The target is a winged helix-turn-helix domain-containing protein, shown here as a chain that may be one domain of the whole; folds of this family commonly bind DNA.

Target sequence: MHALARRDDPITSHQAAEEVEASGRAASQRQICLLEVWKNPGQTAAEIAAATGLERHVPSRRLPELRKARLVKSGPVRRCTVTGNPSMTWLPMRSEEVSA

The binder is a nanobody, a single antibody domain that reaches its target mainly through three loops, CDR1, CDR2 and CDR3. Both chains are numbered sequentially from their first residue.

Starting binder, the first template: QVQLQESGGGLVQPGGSLRLSCAASGSIFNIVESGWYRQTPGNQRELVATILGSGLTRYADSLKGRFTISRENAENTVYLQMNSLKPEDTAIYYCKYRELTRSLISENYWGQGTQVTVSS

Modelled complex:
Amino acid sequence: MHALARRDDPITSHQAAEEVEASGRAASQRQICLLEVWKNPGQTAAEIAAATGLERHVPSRRLPELRKARLVKSGPVRRCTVTGNPSMTWLPMRSEEVSA
Amino acid sequence: QVQLQESGGGLVQPGGSLRLSCAASGSIFNIVESGWYRQTPGNQRELVATILGSGLTRYADSLKGRFTISRENAENTVYLQMNSLKPEDTAIYYCKYRELTRSLISENYWGQGTQVTVSS
Repeated sequence: MHALARRDDPITSHQAAEEVEASGRAASQRQICLLEVWKNPGQTAAEIAAATGLERHVPSRRLPELRKARLVKSGPVRRCTVTGNPSMTWLPMRSEEVSA
Repeated sequence: QVQLQESGGGLVQPGGSLRLSCAASGSIFNIVESGWYRQTPGNQRELVATILGSGLTRYADSLKGRFTISRENAENTVYLQMNSLKPEDTAIYYCKYRELTRSLISENYWGQGTQVTVSS
């Protein structure tokens, strides 16, 4: 049990709880981003943040993770309406091959 | 891991209705998509309907309006309500769940299939 992991160390137990919570937050953020990409394809990360209410940098972290898992893919670069800078857009990558 | 249990198939007259269920059990972290596919002998499996996470649905165009996919929030169960059934809906229906694991690997789980037969 955890008492043994003791080290006398409430900080270690707190750190483990925070890591679990952070993992759940990231999963929730990924679901929000995934839903937004599939509902409104072709947005930049900053536009997705604005549309979903996520912090500005959150979709920039989550969308590459979703791309690695083959749930989204990169789209054309265009100027972002939020930042004014050229930015990658994001498109759905659905598991079913309905359209093929 | 995740195991899927399908139910609700069977024999039904044209114009009838069936409700398919697919319950997922086991350790589930993050189901990002679930859905139903169907297959007839000699043909490729085709999409019937999907539902992403908490509610974005997508249907094959030819089935829109007759079939409804839904998911119960407190249950790892996805449903397919099939109304106004036609002989051409006869097929094996497969449920599919897609999990994004904590390791950020996408995993697909398929049911074994349930037969739906629409026959006079």

The site is mixed. Target helices offer A27, R30, Q31, L34, L35 and W38 on one stretch and E65 and A69 on another, with L71 and R94 in loops and S95 nearby. In the starting model, the binder's L52 and L56 (CDR2) lie on the target's W38, its E33 (CDR1) hydrogen-bonds to S95, and its L104 (CDR3) sits against R30 and E65. The structures and the binding outcomes below are all computed; no laboratory affinity measurement supports them.

Problem: Is binding gained or reduced with E33D (CDR1), L52Q and L56I (CDR2) and S106E (CDR3) made together?

Solution: Reduced, by a large predicted margin, so the template stays. In the template, E33 bonds to the target's S95, L52 and L56 cover L35 and W38, and S106 rests on A69. With all four mutations the model finds no dependable placement for the binder. Trading greasy L52 for polar glutamine against W38 plausibly contributes, but the four changes can't be separated.

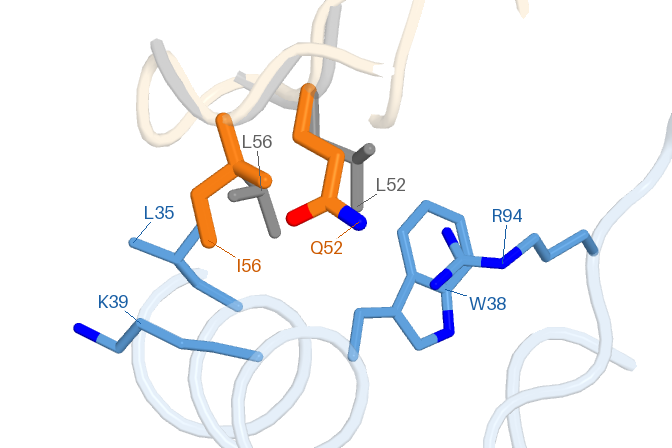
Binder mutations L52Q and L56I near target residues L35, W38, K39 and R94, with the variant laid onto the earlier design's pose; old side chains are gray, new ones orange and target residues blue. Throughout, dashed lines are the polar contacts of just the one model drawn; only those that persist from model to model count as bonds in the text.

Problem: Would E33Y (CDR1) with T50N, L56A and R58W (all CDR2) disrupt binding to the target?

Solution: Yes, binding is predicted to be disrupted, and the template is kept. Y33 leaves W38 and S95 for the target's L71, while N50 forms a new hydrogen bond to S95. W58 lies on W38 and R94, where R58 had set its positive charge near that of R94. A56, however, only grazes L35, having lost leucine's contacts with W38 and K39. Alanine's small size may explain that loss, though not necessarily the whole result.

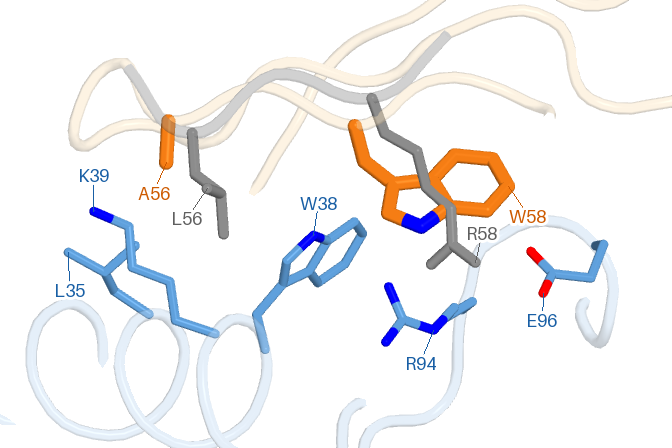
Binder mutations R58W and L56A, drawn with target residues L35, W38, K39, R94 and E96.

Problem: Assess whether L104N, a single CDR3 mutation, damages binding to the target.

Solution: It does; predicted binding suffers badly, and L104 remains in the template. This leucine lies against the target's R30 and E65. Asparagine is polar and less greasy, yet both neighbors are charged, so polarity alone is no obvious fault. The model no longer settles on a binding arrangement, and the old contacts don't explain why the drop is so large.

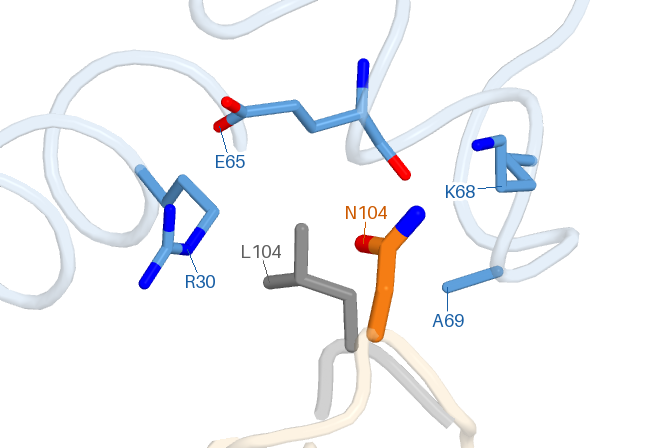
Binder mutation L104N near target residues R30, E65, K68 and A69, with the variant laid onto the earlier design's pose.

Problem: Is S106V, in CDR3, deleterious to binding of the target?

Solution: Yes, deleterious by prediction, so serine stays in the template. S106 sits on the target's A69. In the variant the whole binder adopts a different pose, and V106 has only a faint contact with W38. The added greasy surface therefore finds little to cover in this arrangement. Why the pose changes is not clear from the contacts.

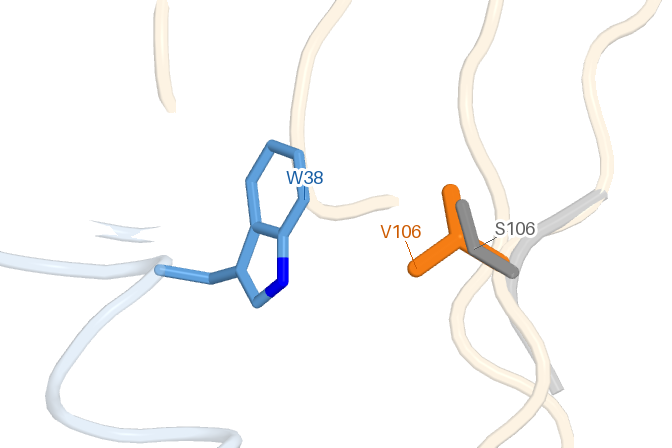
Binder mutation S106V and target residue W38, with the old binder laid onto the new pose.

Problem: Should N30L, in CDR1, be avoided?

Solution: Yes, at least in this template: binding is predicted to drop sharply, and N30 is retained. The original asparagine makes only light contact with the target's A27 and Q31, so little is visibly at stake. Even so, the leucine variant gives no reliable bound model. The contacts leave this large loss unexplained.

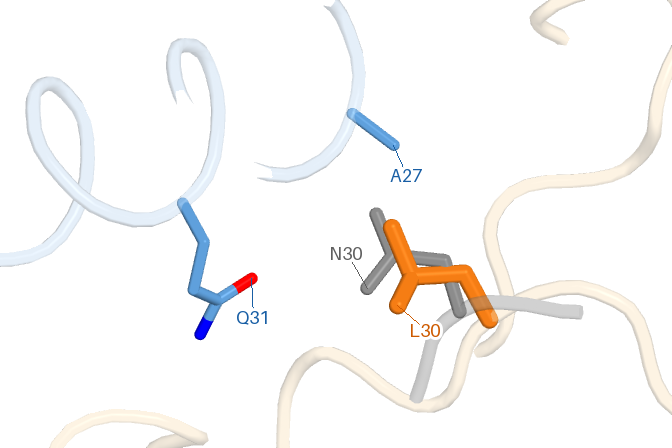
Binder mutation N30L near target residues A27 and Q31, with the variant laid onto the earlier design's pose.

Problem: Does combining N30L (CDR1), G55V (CDR2), L104N and N108T (both CDR3) hurt the binder's binding?

Solution: No, it is predicted to help, and all four mutations enter the template. The pose shifts. L30 now lies on the target's Q31, V55 lightly meets W38, and N104 keeps contact with R30 and E65 while hydrogen-bonding to R30 and to the backbone of E65. Position 108 has no steady contact before or after. S106 loses A69, and R102 loses its bond to S23. A polar side chain plausibly suits the charged pair beside position 104, but the gain belongs to the set: L104N and N30L each fail alone in the earlier template.

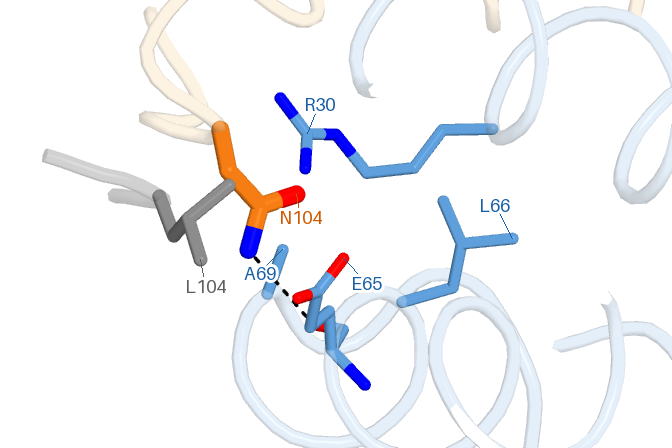
Binder mutation L104N, drawn with target residues R30, E65, L66 and A69.

Problem: Is binding gained or reduced with L52T and G53L (CDR2) plus R98I and N104Y (CDR3)?

Solution: Reduced, and heavily, according to the prediction; the template doesn't change. Before the mutations, L52 covers the target's W38 and R94, G53 brushes W38, R98 bonds to the backbones of A69 and R70, and N104 engages R30 and E65. Afterward no trustworthy pose emerges. Isoleucine's side chain cannot replace arginine's hydrogen bonds, a likely cost, but the combination hides each mutation's share.

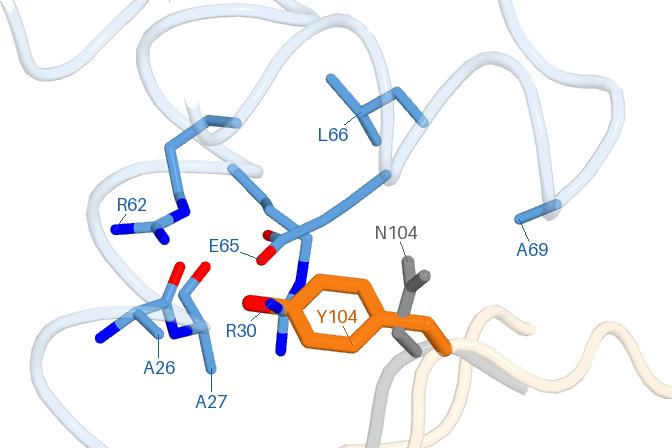
Binder mutation N104Y near target residues A26, A27, R30, R62, E65, L66 and A69, with the variant laid onto the earlier design's pose.

Problem: Would L52Y, alone in CDR2, disrupt binding to the target?

Solution: Yes, predicted binding is disrupted, so L52 stays in the template. The tyrosine still covers the target's W38 and R94, just as leucine does. The differences lie nearby: L56 gives up P92, and R98 exchanges a hydrogen bond to the backbone of A69 for one to the backbone of M93. The larger ring may be displacing its neighbors.

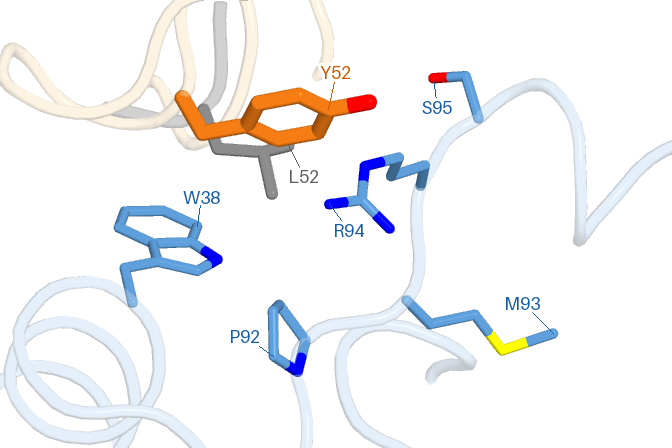
Binder mutation L52Y, drawn with target residues W38, P92, M93, R94 and S95.

Problem: Assess whether G53S, a small CDR2 mutation, damages binding to the target.

Solution: It does; binding is predicted to suffer greatly, and the template keeps glycine. S53 itself lightly meets the target's L35 and W38, where G53 touches only W38. Meanwhile E33 loses its contact with R94, Y37 loses a hydrogen bond to E96, and L56 loses P92. Even this modest extra bulk may unsettle the fit, though the contacts can't prove that.

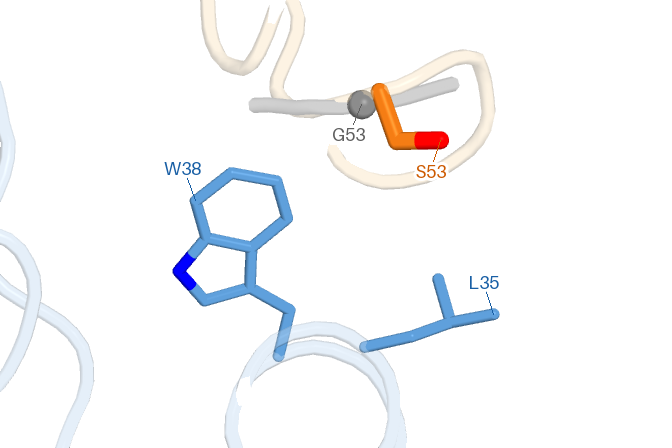
Binder mutation G53S, drawn with target residues L35 and W38.

Problem: Is S106I, in CDR3, deleterious to binding of the target?

Solution: Yes, strongly deleterious in the prediction; the template still has S106. In the current pose that serine only skims the target's A69, so there is no strong contact to lose. Isoleucine is much larger and greasy, and the model can't place the variant with confidence. Its size may be more than this spot accommodates.

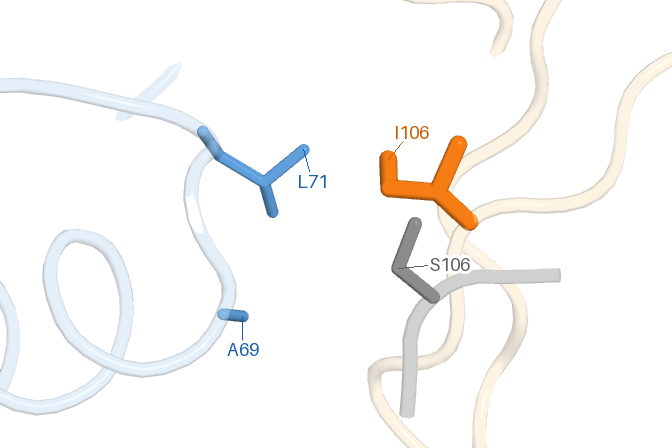
Binder mutation S106I, drawn with target residues A69 and L71.

Problem: Should I31Y and E33H (CDR1), L56Q (CDR2) and N104H (CDR3) be avoided as a group?

Solution: Yes, binding is predicted to drop by a wide margin, and none is carried forward. E33 bonds to the target's S95 and touches R94, though its negative charge also lies near that of E96. L56 covers W38 and P92, N104 engages R30 and E65, and I31 just reaches W38. The variant has no convincing bound pose. Placing polar glutamine where leucine meets W38 is one plausible cost among several.

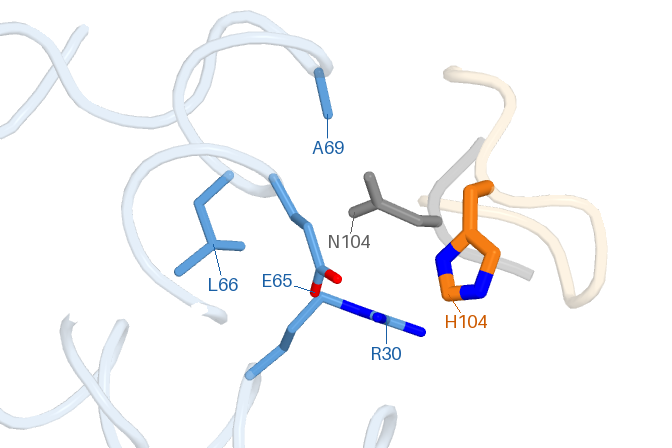
Binder mutation N104H near target residues R30, E65, L66 and A69, with the variant laid onto the earlier design's pose.

Problem: Does F29P, at the start of CDR1, hurt the binder's binding?

Solution: No, predicted binding is essentially unchanged; without an improvement, the template keeps F29. The phenylalanine lies on the target's A27, and proline makes no steady contact there. Elsewhere, L56 gains a contact with R94. The contact between F29 and A27 therefore seems to contribute little, or its loss is offset.

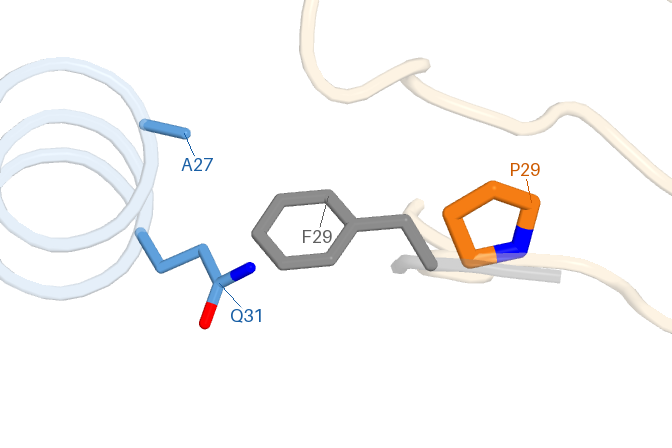
Binder mutation F29P, drawn with target residues A27 and Q31.

Problem: Is binding gained or reduced with L52K, V55T and L56A (CDR2) plus R102Y (CDR3)?

Solution: Reduced, with a large predicted loss, and the template stands. L52 and L56 both cover the target's W38; L52 also meets R94, and L56 meets P92. The backbone of R102 bonds to R30. After the mutations the binder has no dependable placement. Lysine would bring positive charge toward the positive R94, a likely penalty, but the effects of the four can't be divided.

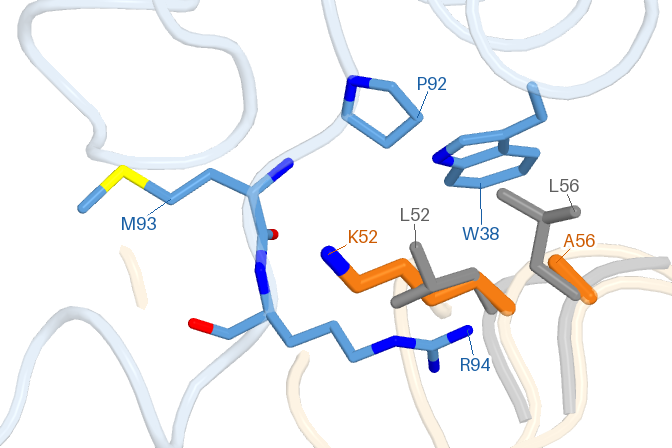
Binder mutations L52K and L56A near target residues W38, P92, M93 and R94, with the variant laid onto the earlier design's pose.

Problem: Would S106V, made in the current template, disrupt binding to the target?

Solution: No, it is predicted to enhance binding, and V106 joins the template. Serine's faint contact with the target's A69 gives way to valine lying on L71. R98 gains contact with S95 but loses its hydrogen bonds to the backbones of A69 and R70, and E33 leaves R94. Greasy valine against greasy L71 is a plausible source of the gain. The same mutation fails in the starting template, where it meets W38 only weakly, so the pose matters.

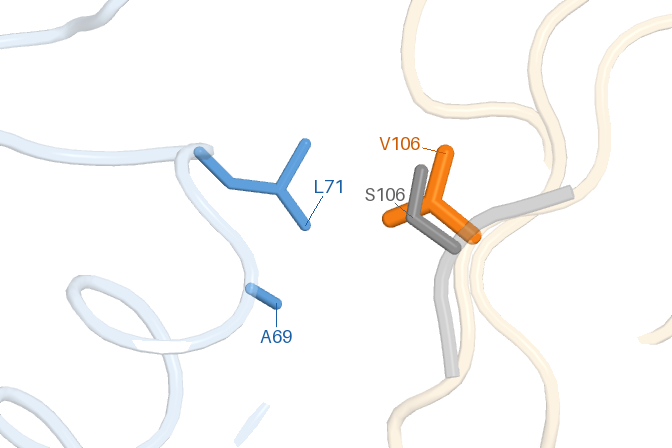
Binder mutation S106V, drawn with target residues A69 and L71.

Problem: Assess whether N104Y, alone in CDR3, damages binding to the target.

Solution: It does; predicted binding suffers severely, and the template retains N104. That asparagine contacts the target's R30 and E65 and hydrogen-bonds to the backbone of E65. With tyrosine the model offers no firm pose. Tyrosine is also polar, so its greater bulk is the likelier problem.

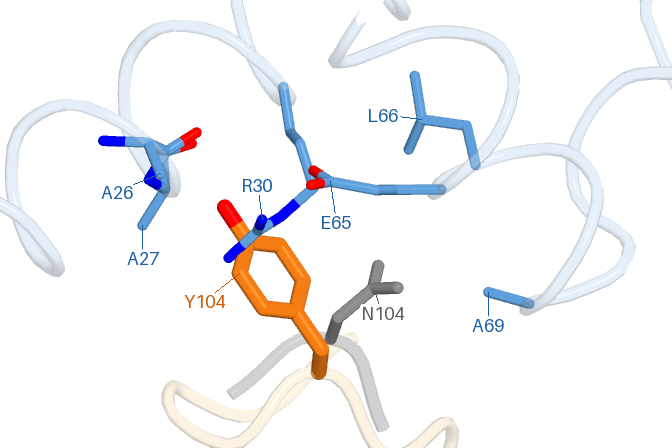
Binder mutation N104Y near target residues A26, A27, R30, E65, L66 and A69, with the variant laid onto the earlier design's pose.

Problem: Is N104W, also in CDR3, deleterious to binding of the target?

Solution: Yes, very deleterious by prediction, and N104 stays. W104 still lies on the target's R30 but exchanges E65 for L66, losing the hydrogen bond to E65's backbone. F29 and R102 both leave A27, and V32 leaves L34, while V55 gains K39. The large ring plausibly crowds this spot and disturbs the contacts around it.

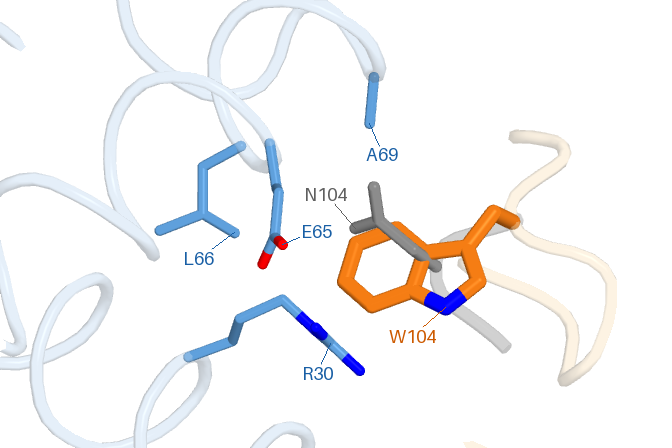
Binder mutation N104W, drawn with target residues R30, E65, L66 and A69.

The best design overall is therefore the last template, which differs from the start by N30L, G55V, L104N, S106V and N108T. It is predicted to bind far better than the starting binder, with moderate confidence in its modelled interface.

Final binder sequence: QVQLQESGGGLVQPGGSLRLSCAASGSIFLIVESGWYRQTPGNQRELVATILGSVLTRYADSLKGRFTISRENAENTVYLQMNSLKPEDTAIYYCKYRELTRSNIVETYWGQGTQVTVSS

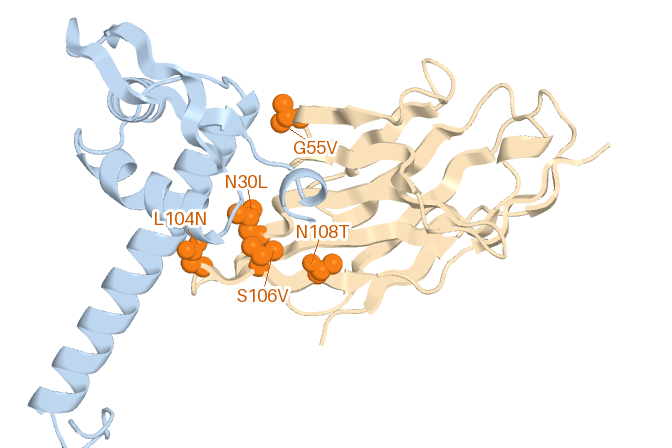
The whole final complex, with the target in pale blue, the binder in pale orange and the side chains that differ from the start as orange spheres.

What does this target want from a binder? The predictions favor greasy, leucine-sized side chains at binder positions 52 and 56, covering the target's W38 with R94 and P92 beside it. At 52, tyrosine alone is worse; the polar, charged or smaller replacements at these two positions fail only in groups, so their individual costs remain uncertain. Glycine at 53 is worth keeping, since even serine there is costly.

At binder position 33, an acid that can bond to the target's S95 looks useful, although every replacement comes with other mutations. At 104, a compact polar asparagine suits R30 and E65 in the final setting, while tyrosine and tryptophan are best avoided. At 106, valine is favored when it can reach L71; isoleucine fails in the template that still carries serine. Leucine at 30 belongs to a successful set but fails alone at the start, and position 29 appears tolerant. The broader lesson is to judge a mutation in its template, because both L104N and S106V change from harmful to acceptable or helpful as their surroundings change.